A minibinder for bacterial 2-C-methyl-D-erythritol 2,4-cyclodiphosphate synthase

Target synthase: MNIRVGEGWDTHALVEGRPLMLGGVQIPHDKGLLGHSDADVLLHAITDALLGAAGLGDIGQHFPDTDATYKGANSVVLLKKAYDHVKQLGWHLGNVDCTIVAQAPKLSPHRSDIRSSIAKALGVPESHVNVKAKTAEKMGPVGEGLSMEARAVVLIHKS

Starting binder, 91 residues: NLLNGGSPEDRARLRALYAERDVPKEKLYAVMSQIRATMRALMAAGGNSPADKRRLQQLLQRLRELLAEHHKVMKKIRPVEKRIRAAMAAQ

Predicted starting complex, target first:
């Protein structure tokens, strides 16, 4: 049996005037994440983890901020492109465990929608995706409400 | 950036409102670029020496200042954008 594990993480500043996209779901809030793409920090962490598990490097190597091709890109599209590369090597996603670290807004009402959106994007059952939310206990840039962070761990396998 | 079918006076009003918005909007993009650069530096920061901790604190303070400036610029932009939307709705 051939299995591999990957981990990923990402962080983005929170600014006024942008929509908040997490896991492909728009979350009601007065601030959103700043980046070259739609800055979906959770999908970026999962993308990073998939590439890592397959030994393909990291998200920045595949989707650099300096490449105009990806300016304004939907992070779901980036995730799918990364997973297509992983599948081309013969790997399939087993499960995803991920965490959003954010002081606000409260994310518990949205975790089911986020989980469903990620599972749909990856073509796996919802039972294979787990989404956790934590605060930074008022500490650091996340705890001060200046940014959000996300982390992800994935398992991939060859059947 | 003019509405379809508007009178010459309506189009001139909208052009003036867009001109009023565009100056602070350029400032906003400059601040956003600096926020992104500061976040990249925060991601790269590490270590436990007193100098490493001072650098992390300096980057965090820089981020606070940039987000305060972002807020300040947004306070100038939002009323103008509200007037643009009202002018567009009134046709």
């Amino acid at each position: 049996m051939n299995i591999r594990v990957g981990e990923g993480w990402d962080t983005h500043a929170l600014v006024e005037g942008r929509p908040l996209m997490l896991g492909g779901v728009q979350i009601p809030h007065d601030k959103g994440l700043l980046g070259h793409s739609d800055a979906d920090v959770l999908l970026h962490a999962i993308t990073d983890a998939l590439l890592g598990a397959a030994g393909l490097g990291d998200i920045g190597q595949h989707f650099p901020d300096t490449d105009a091709t990806y300016k304004g890109a939907n992070s779901v599209v980036l995730l799918k492109k990364a997973y297509d590369h992983v599948k081309q090597l013969g790997w399939h996603l087993g499960n995803v465990d991920c965490t959003i670290v954010a002081q606000a807004p409260k994310l518990s009402p949205h975790r089911s929608d986020i989980r469903s959106s990620i599972a749909k994007a990856l073509g796996v059952p919802e039972s294979h995706v787990n989404v956790k939310a934590k605060t930074a206990e008022k500490m650091g840039p996340v705890g001060e409400g200046l940014s959000m962070e996300a982390r992800a761990v994935v398992l991939i396998h060859k059947s | 950036n003019l509405l379809n079918g508007g009178s010459p006076e309506d189009r001139a009003r909208l052009r003036a409102l867009y001109a009023e918005r565009d100056v602070p909007k350029e400032k906003l993009y400059a601040v956003m670029s600096q926020i992104r650069a500061t976040m990249r530096a925060l991601m790269a920061a590490g270590g436990n020496s007193p100098a490493d901790k001072r650098r992390l604190q300096q980057l965090l303070q820089r981020l606070r200042e940039l987000l305060a400036e972002h807020h300040k610029v947004m306070k100038k932009i939002r009323p103008v954008e509200k007037r643009i939307r009202a002018a567009m709705a009134a046709q």

The binder meets the synthase through two helices. In the starting design, helix 1 rests on the target's loop residue Leu34 and on a strand surface formed by Trp9, Thr11, His12, Ala13 and Ser147. Helix 2 runs from the target's Pro141, Glu144 and Leu146 to the loop carrying Val15 and Glu16. The site thus mixes nonpolar patches with acidic side chains. All structures here are modeled, and every effect on binding is a prediction rather than a measurement.

1. M43W, on helix 1 of the starting design, is predicted to impair binding. The binder's Met43 lies against the target's Trp9 and Thr11, whereas the tryptophan variant cannot be placed reliably on the target. A rigid indole may be too bulky for a space that flexible methionine can fill. The starting design remains the current lead.

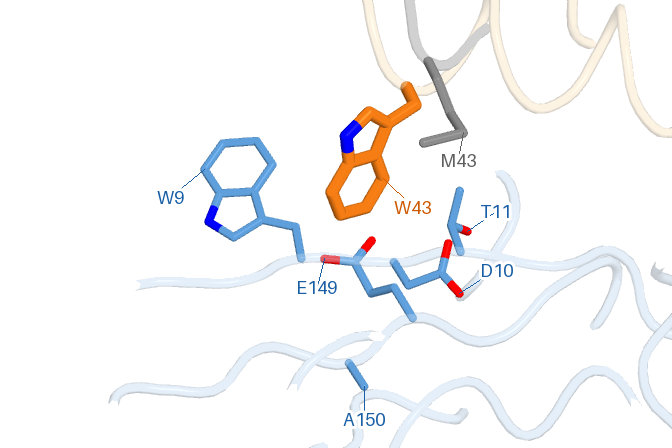
M43W is shown with the old side chain in gray, the new one in orange and target residues, including Trp9, Asp10 and Thr11, in blue. These views use one predicted model apiece and draw its polar contacts as dashes; a bond that most other predictions lack is treated as absent in the text.

2. R64M, L67M and H71S, made together on helix 2, bring a large predicted loss. In the current lead, Arg64 forms a salt bridge with target Glu144, Leu67 covers target Leu146, and His71 hydrogen-bonds to target Glu16. The variant has no dependable bound model. Removing polar partners from the glutamates is a plausible cause, but no single substitution can be blamed.

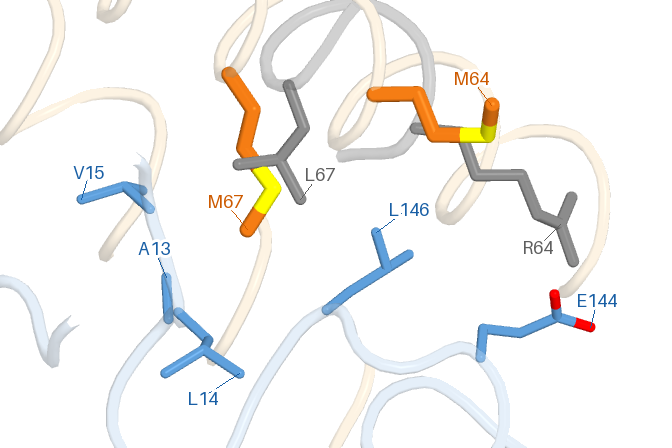
L67M and R64M appear with target residues Val15, Glu144 and Leu146.

3. M74W, farther along helix 2, scores above the current lead and replaces it. Methionine touches the target's Glu16, while the broader indole extends over Gly17 too. The binder's His70 gains a hydrogen bond to Glu16, although its Arg78 loses a salt bridge to the same residue. Glycine leaves the loop backbone accessible, which may suit a flat ring.

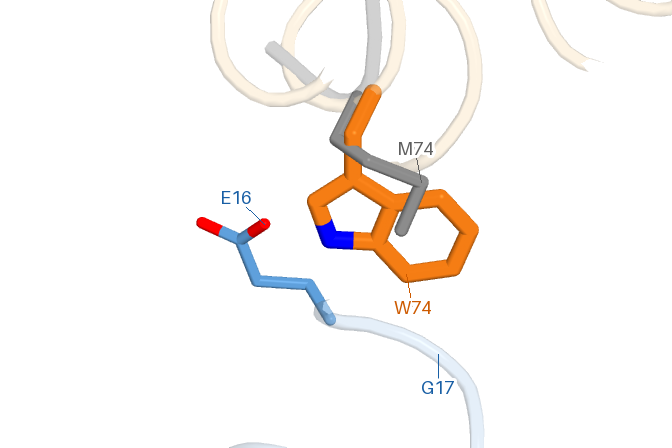
M74W is seen beside the target's Glu16 and Gly17.

4. W74S comes out behind in the prediction. Serine only grazes the target's Glu16 and does not reach Gly17. The binder's His71 gains some packing against Glu16, but its His70 loses the hydrogen bond there. The small side chain probably covers too little of the loop, and Trp74 stays.

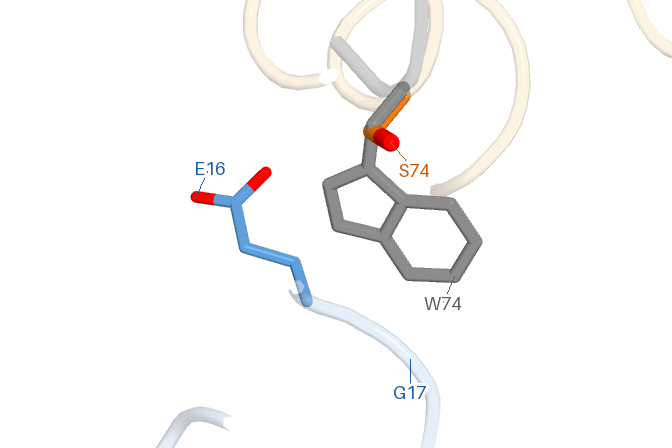
W74S is shown with target residues Glu16 and Gly17.

5. K25D, on helix 1, yields a predicted gain. Lys25 has no stable partner on the target, whereas Asp25 touches target Leu34, and the binder shifts position. Binder residues Leu28 and Tyr29 take over the packing on Leu34 from Met32, Ile35 and Arg36, with Tyr29 also reaching target Gly35. Aspartate is no natural partner for leucine, so the benefit may come from the reseated helix more than from the new side chain's own contact. This variant becomes the current lead.

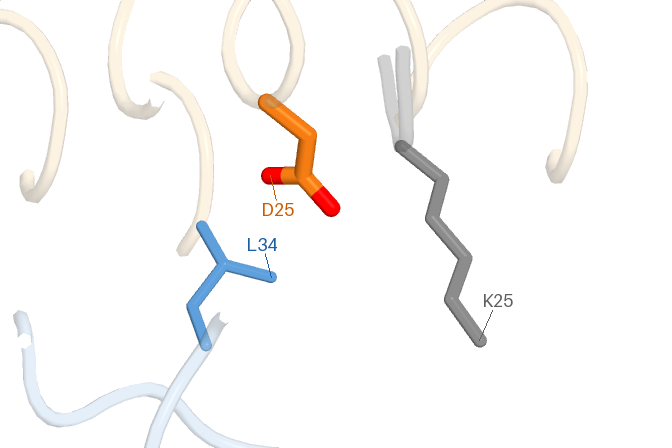
K25D is drawn with the target's Leu34, the old binder laid onto the new pose.

6. H70M, on helix 2, is expected to hurt binding. His70 rests against the target's Val15 and hydrogen-bonds to the backbone of its Glu16; methionine keeps no lasting contact. Elsewhere, binder Asp25 trades target Leu34 for a salt bridge with target Arg18. Methionine's lack of a side-chain hydrogen-bond donor may contribute to the loss, and His70 is retained.

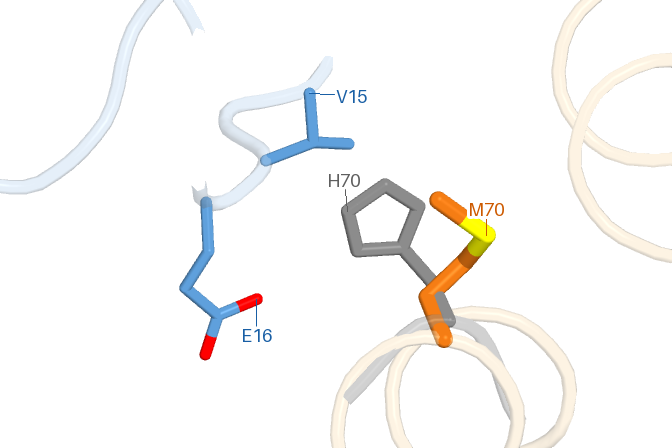
H70M appears alongside the target's Val15 and Glu16.

7. L28F, on helix 1, scores far below the current lead and is dropped. Leucine contacts the target's Leu34, and phenylalanine keeps that contact while adding Ala13 and Val15. The contacts alone do not explain the loss. The ring may crowd this part of the site, and touching more of a target need not mean fitting it better.

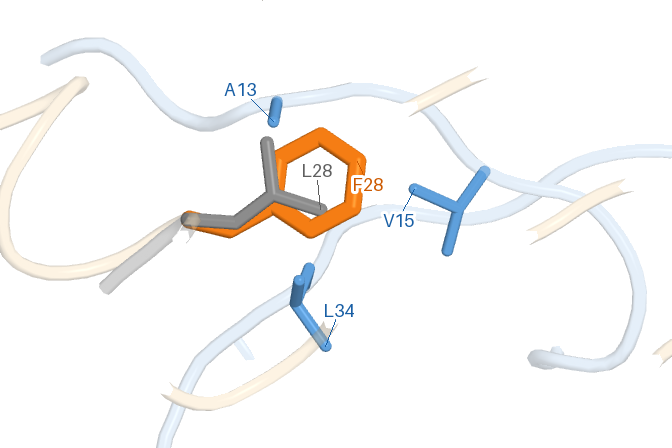
L28F is shown among target residues Ala13, Val15 and Leu34.

8. H70F is predicted to impair binding severely. In place of histidine's hold on the target's Val15 and Glu16 backbone, there is no convincing bound arrangement. Phenylalanine preserves a flat ring but has no polar atom to offer the backbone, which suggests that aromatic character alone is insufficient here.

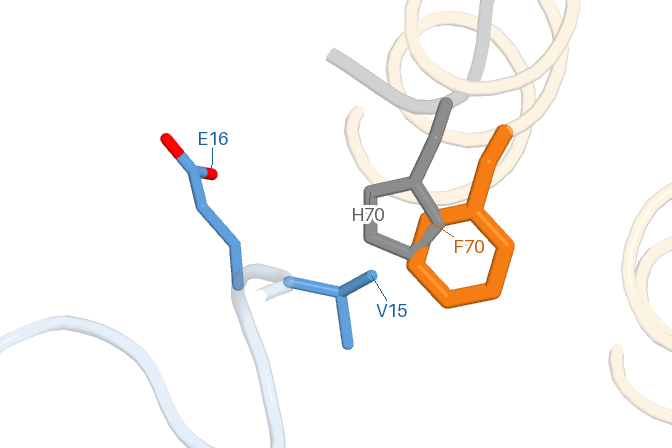
H70F is drawn with target residues Val15 and Glu16.

9. With W74T, the predicted loss is large. Threonine gives up the indole's coverage of target Glu16 and Gly17 for a glancing touch on Glu16. The binder's Arg78 regains its salt bridge to that glutamate without rescuing the design. As with serine, short reach is a likely problem, and threonine's branching near the backbone may also sit poorly in the helix.

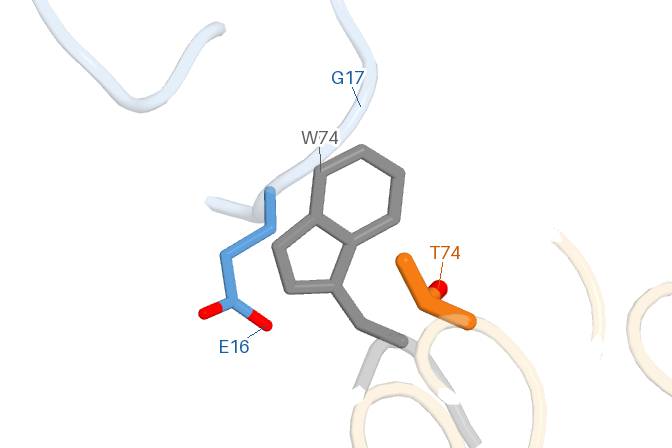
W74T is seen with Glu16 and Gly17 of the target.

10. H70Y comes out far behind in the prediction, leaving the current lead unchanged. Tyrosine preserves the contact with target Val15 and the hydrogen bond to the Glu16 backbone, and also packs against Glu16. Binder Asp25, however, loses touch with target Leu34. The local contacts offer little explanation, though accommodating a long, rigid ring may disturb the fit elsewhere.

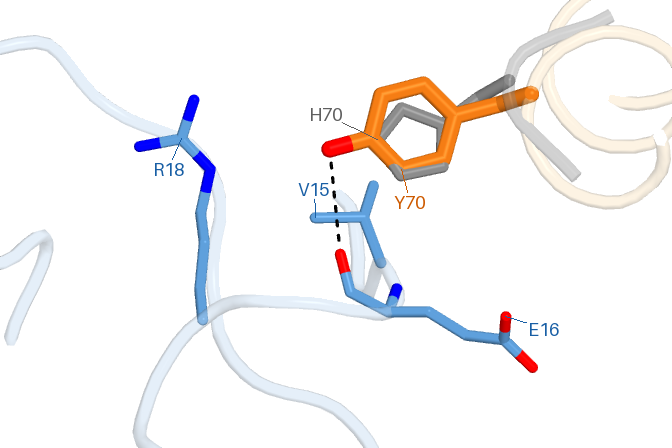
H70Y appears with the target's Val15, Glu16 and Arg18.

11. M32L and R40N on helix 1, combined with L67A on helix 2, are expected to hurt binding greatly. Leu32 keeps methionine's contacts with target Thr11, His12 and Ala13. The shorter Asn40 and Ala67 scarcely reach target Trp9 and Leu146, respectively, where Arg40 and Leu67 make good contact. Lost packing is a reasonable explanation, though the individual effects cannot be separated. None of the substitutions is kept.

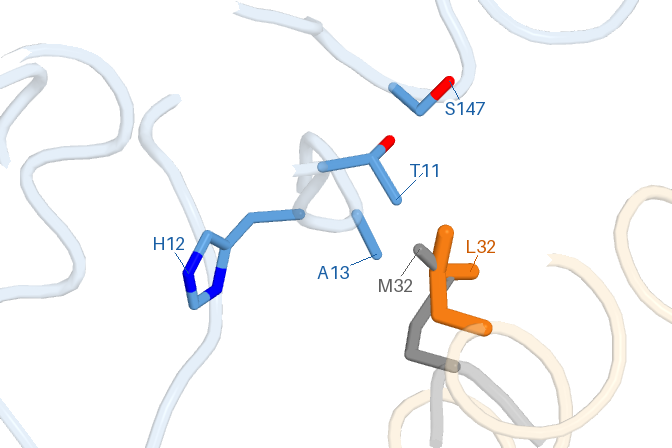
M32L is shown with target residues Thr11, His12, Ala13 and Ser147.

12. H70R is predicted to improve binding and enters the current lead. Like histidine, arginine lies against the target's Val15 and hydrogen-bonds to its Glu16 backbone, so no new partner accounts for the gain. Its flexible chain may present a donor at a better angle. That reading fits the earlier variants: methionine and phenylalanine have no side-chain donor, and tyrosine holds one at the end of a rigid ring.

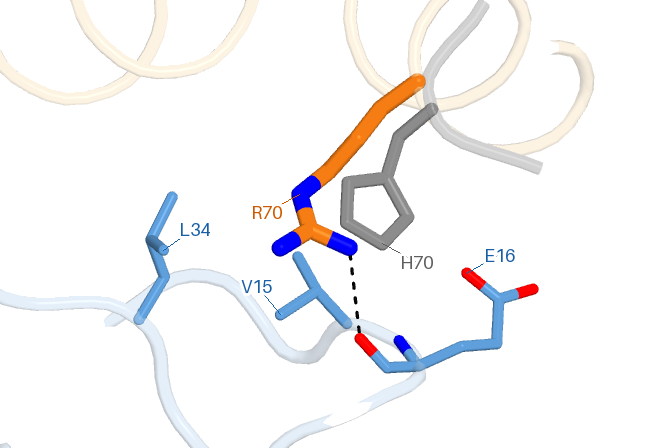
H70R is drawn with the target's Val15, Glu16 and Leu34.

13. Y29A, on helix 1, produces a large predicted loss. Tyr29 spreads across the target's Leu34, Gly35 and His36, and with alanine the binder's placement becomes uncertain. A methyl group probably cannot span this loop, which points to position 29 as an anchor. The current lead keeps tyrosine.

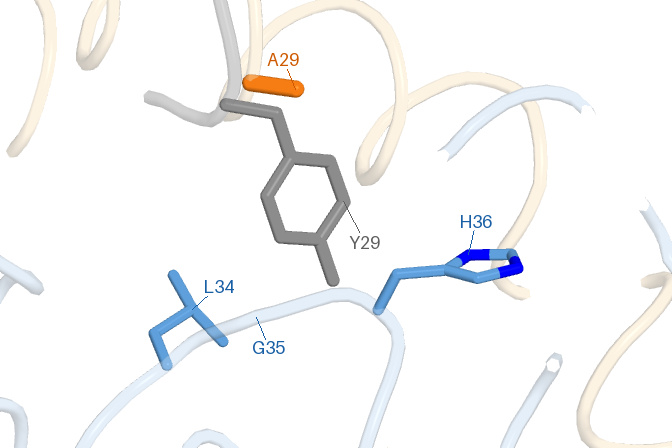
Y29A is seen beside target residues Leu34, Gly35 and His36.

14. L67I scores far below the current lead and is discarded. Isoleucine retains the contact with target Leu146 and adds target Val15, but the binder moves. Its Asp25, Leu28 and Tyr29 leave target Leu34, its Met32 and Ile35 return there, and its Met39 regains target Thr11, much as in the starting design. Moving a side-chain branch closer to the backbone appears sufficient to undo the seating that came with K25D.

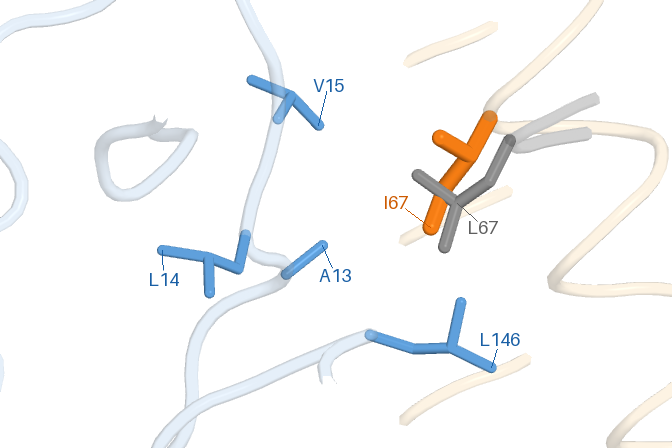
L67I appears with the target's Ala13, Leu14, Val15 and Leu146.

15. Y29I on helix 1, with L60Y and H71R on helix 2, comes out ahead in the prediction. Ile29 keeps tyrosine's contacts from target Leu34 to His36 and also reaches Asp65 and Thr66. Tyr60 sits on target Pro141, as leucine does. Arg71 turns a hydrogen bond with target Glu16 into a salt bridge, though it lies near the like charge of target Lys31. Elsewhere, binder Glu26 gains a hydrogen bond to target His36, binder Arg36 a salt bridge with target Asp65, and binder Leu63 a contact with Pro141. Wider packing and added charge pairing may both contribute, but the credit belongs to the set, and all three are carried forward.

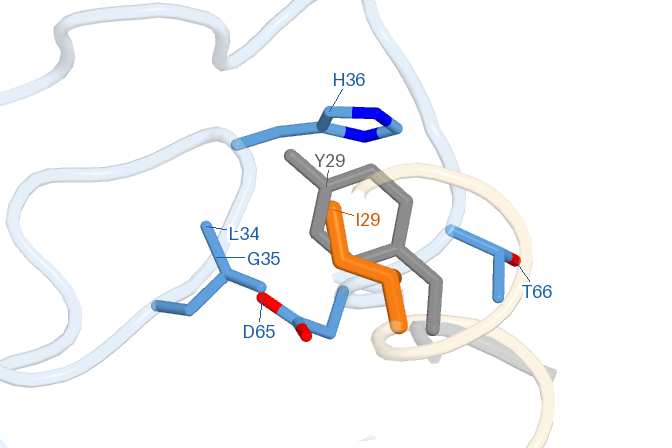
Y29I is shown with target residues Leu34, Gly35, His36, Asp65 and Thr66.

16. W74H leaves predicted binding about level. Histidine still lies against the target's Glu16 but no longer reaches Gly17. Given the poorer results with methionine, serine and threonine in earlier designs, a flat ring on Glu16 may matter more than the glycine contact itself. The current lead retains Trp74.

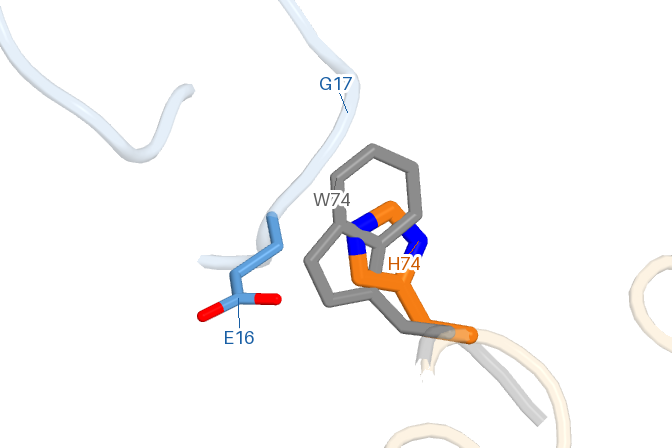
W74H is drawn next to the target's Glu16 and Gly17.

17. S33D, on helix 1, scores about the same as the current lead and is not adopted. Serine only brushes the target's Thr66, and aspartate finds no consistent partner. The position seems peripheral enough to tolerate a negative charge.

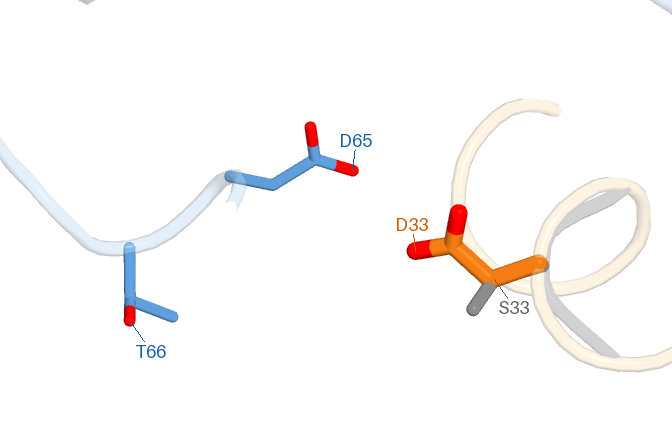
S33D appears with target residues Asp65 and Thr66.

18. M39L, also on helix 1, is essentially neutral in the prediction. Either side chain packs against the target's Trp9, suggesting that a medium-sized nonpolar residue serves here without needing an exact shape. Met39 stays.

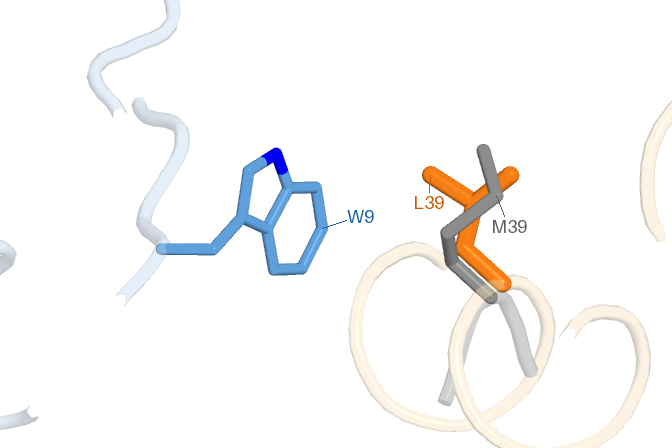
M39L is seen with Trp9 of the target.

The best design overall is the one from trial 15. It carries K25D, Y29I, L60Y, H70R, H71R and M74W, and is predicted to bind far better than the starting design.

Final binder: NLLNGGSPEDRARLRALYAERDVPDEKLIAVMSQIRATMRALMAAGGNSPADKRRLQQLYQRLRELLAERRKVWKKIRPVEKRIRAAMAAQ

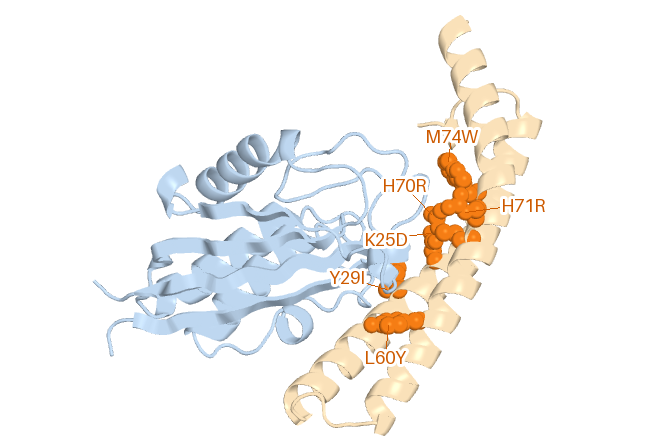
The whole final complex is shown with the target in pale blue, the binder in pale orange and the side chains that differ from the start as orange spheres.

On helix 1, the predictions favor a seating in which binder residues Asp25, Leu28 and Ile29 gather around target Leu34, while binder Glu26 hydrogen-bonds to target His36. Position 29 appears to need a substantial hydrophobic surface, such as that of isoleucine or tyrosine. Along the target's strand, binder Met32 covers Thr11 to Ala13, and methionine or leucine at position 39 covers Trp9. Binder Arg36 pairs with target Asp10 and Asp65, and binder Arg40 with target Asp48, though neither arginine is tested alone.

On helix 2, they favor leucine at 67 against target Leu146, a flexible hydrogen-bond donor such as arginine at 70 for the backbone of target Glu16, and a flat ring, tryptophan or histidine, at 74. The best model also covers target Pro141 with Tyr60 and Leu63, and pairs Arg64 and Arg71 with target Glu144 and Glu16, although the separate value of these contacts is unresolved.

The predictions argue against small side chains at binder positions 29 and 74, phenylalanine at 28, tryptophan at 43, isoleucine at 67, and methionine, phenylalanine or tyrosine at 70. They favor side chains that cover the target's loops and meet its polar groups while leaving helix 1 settled against Leu34.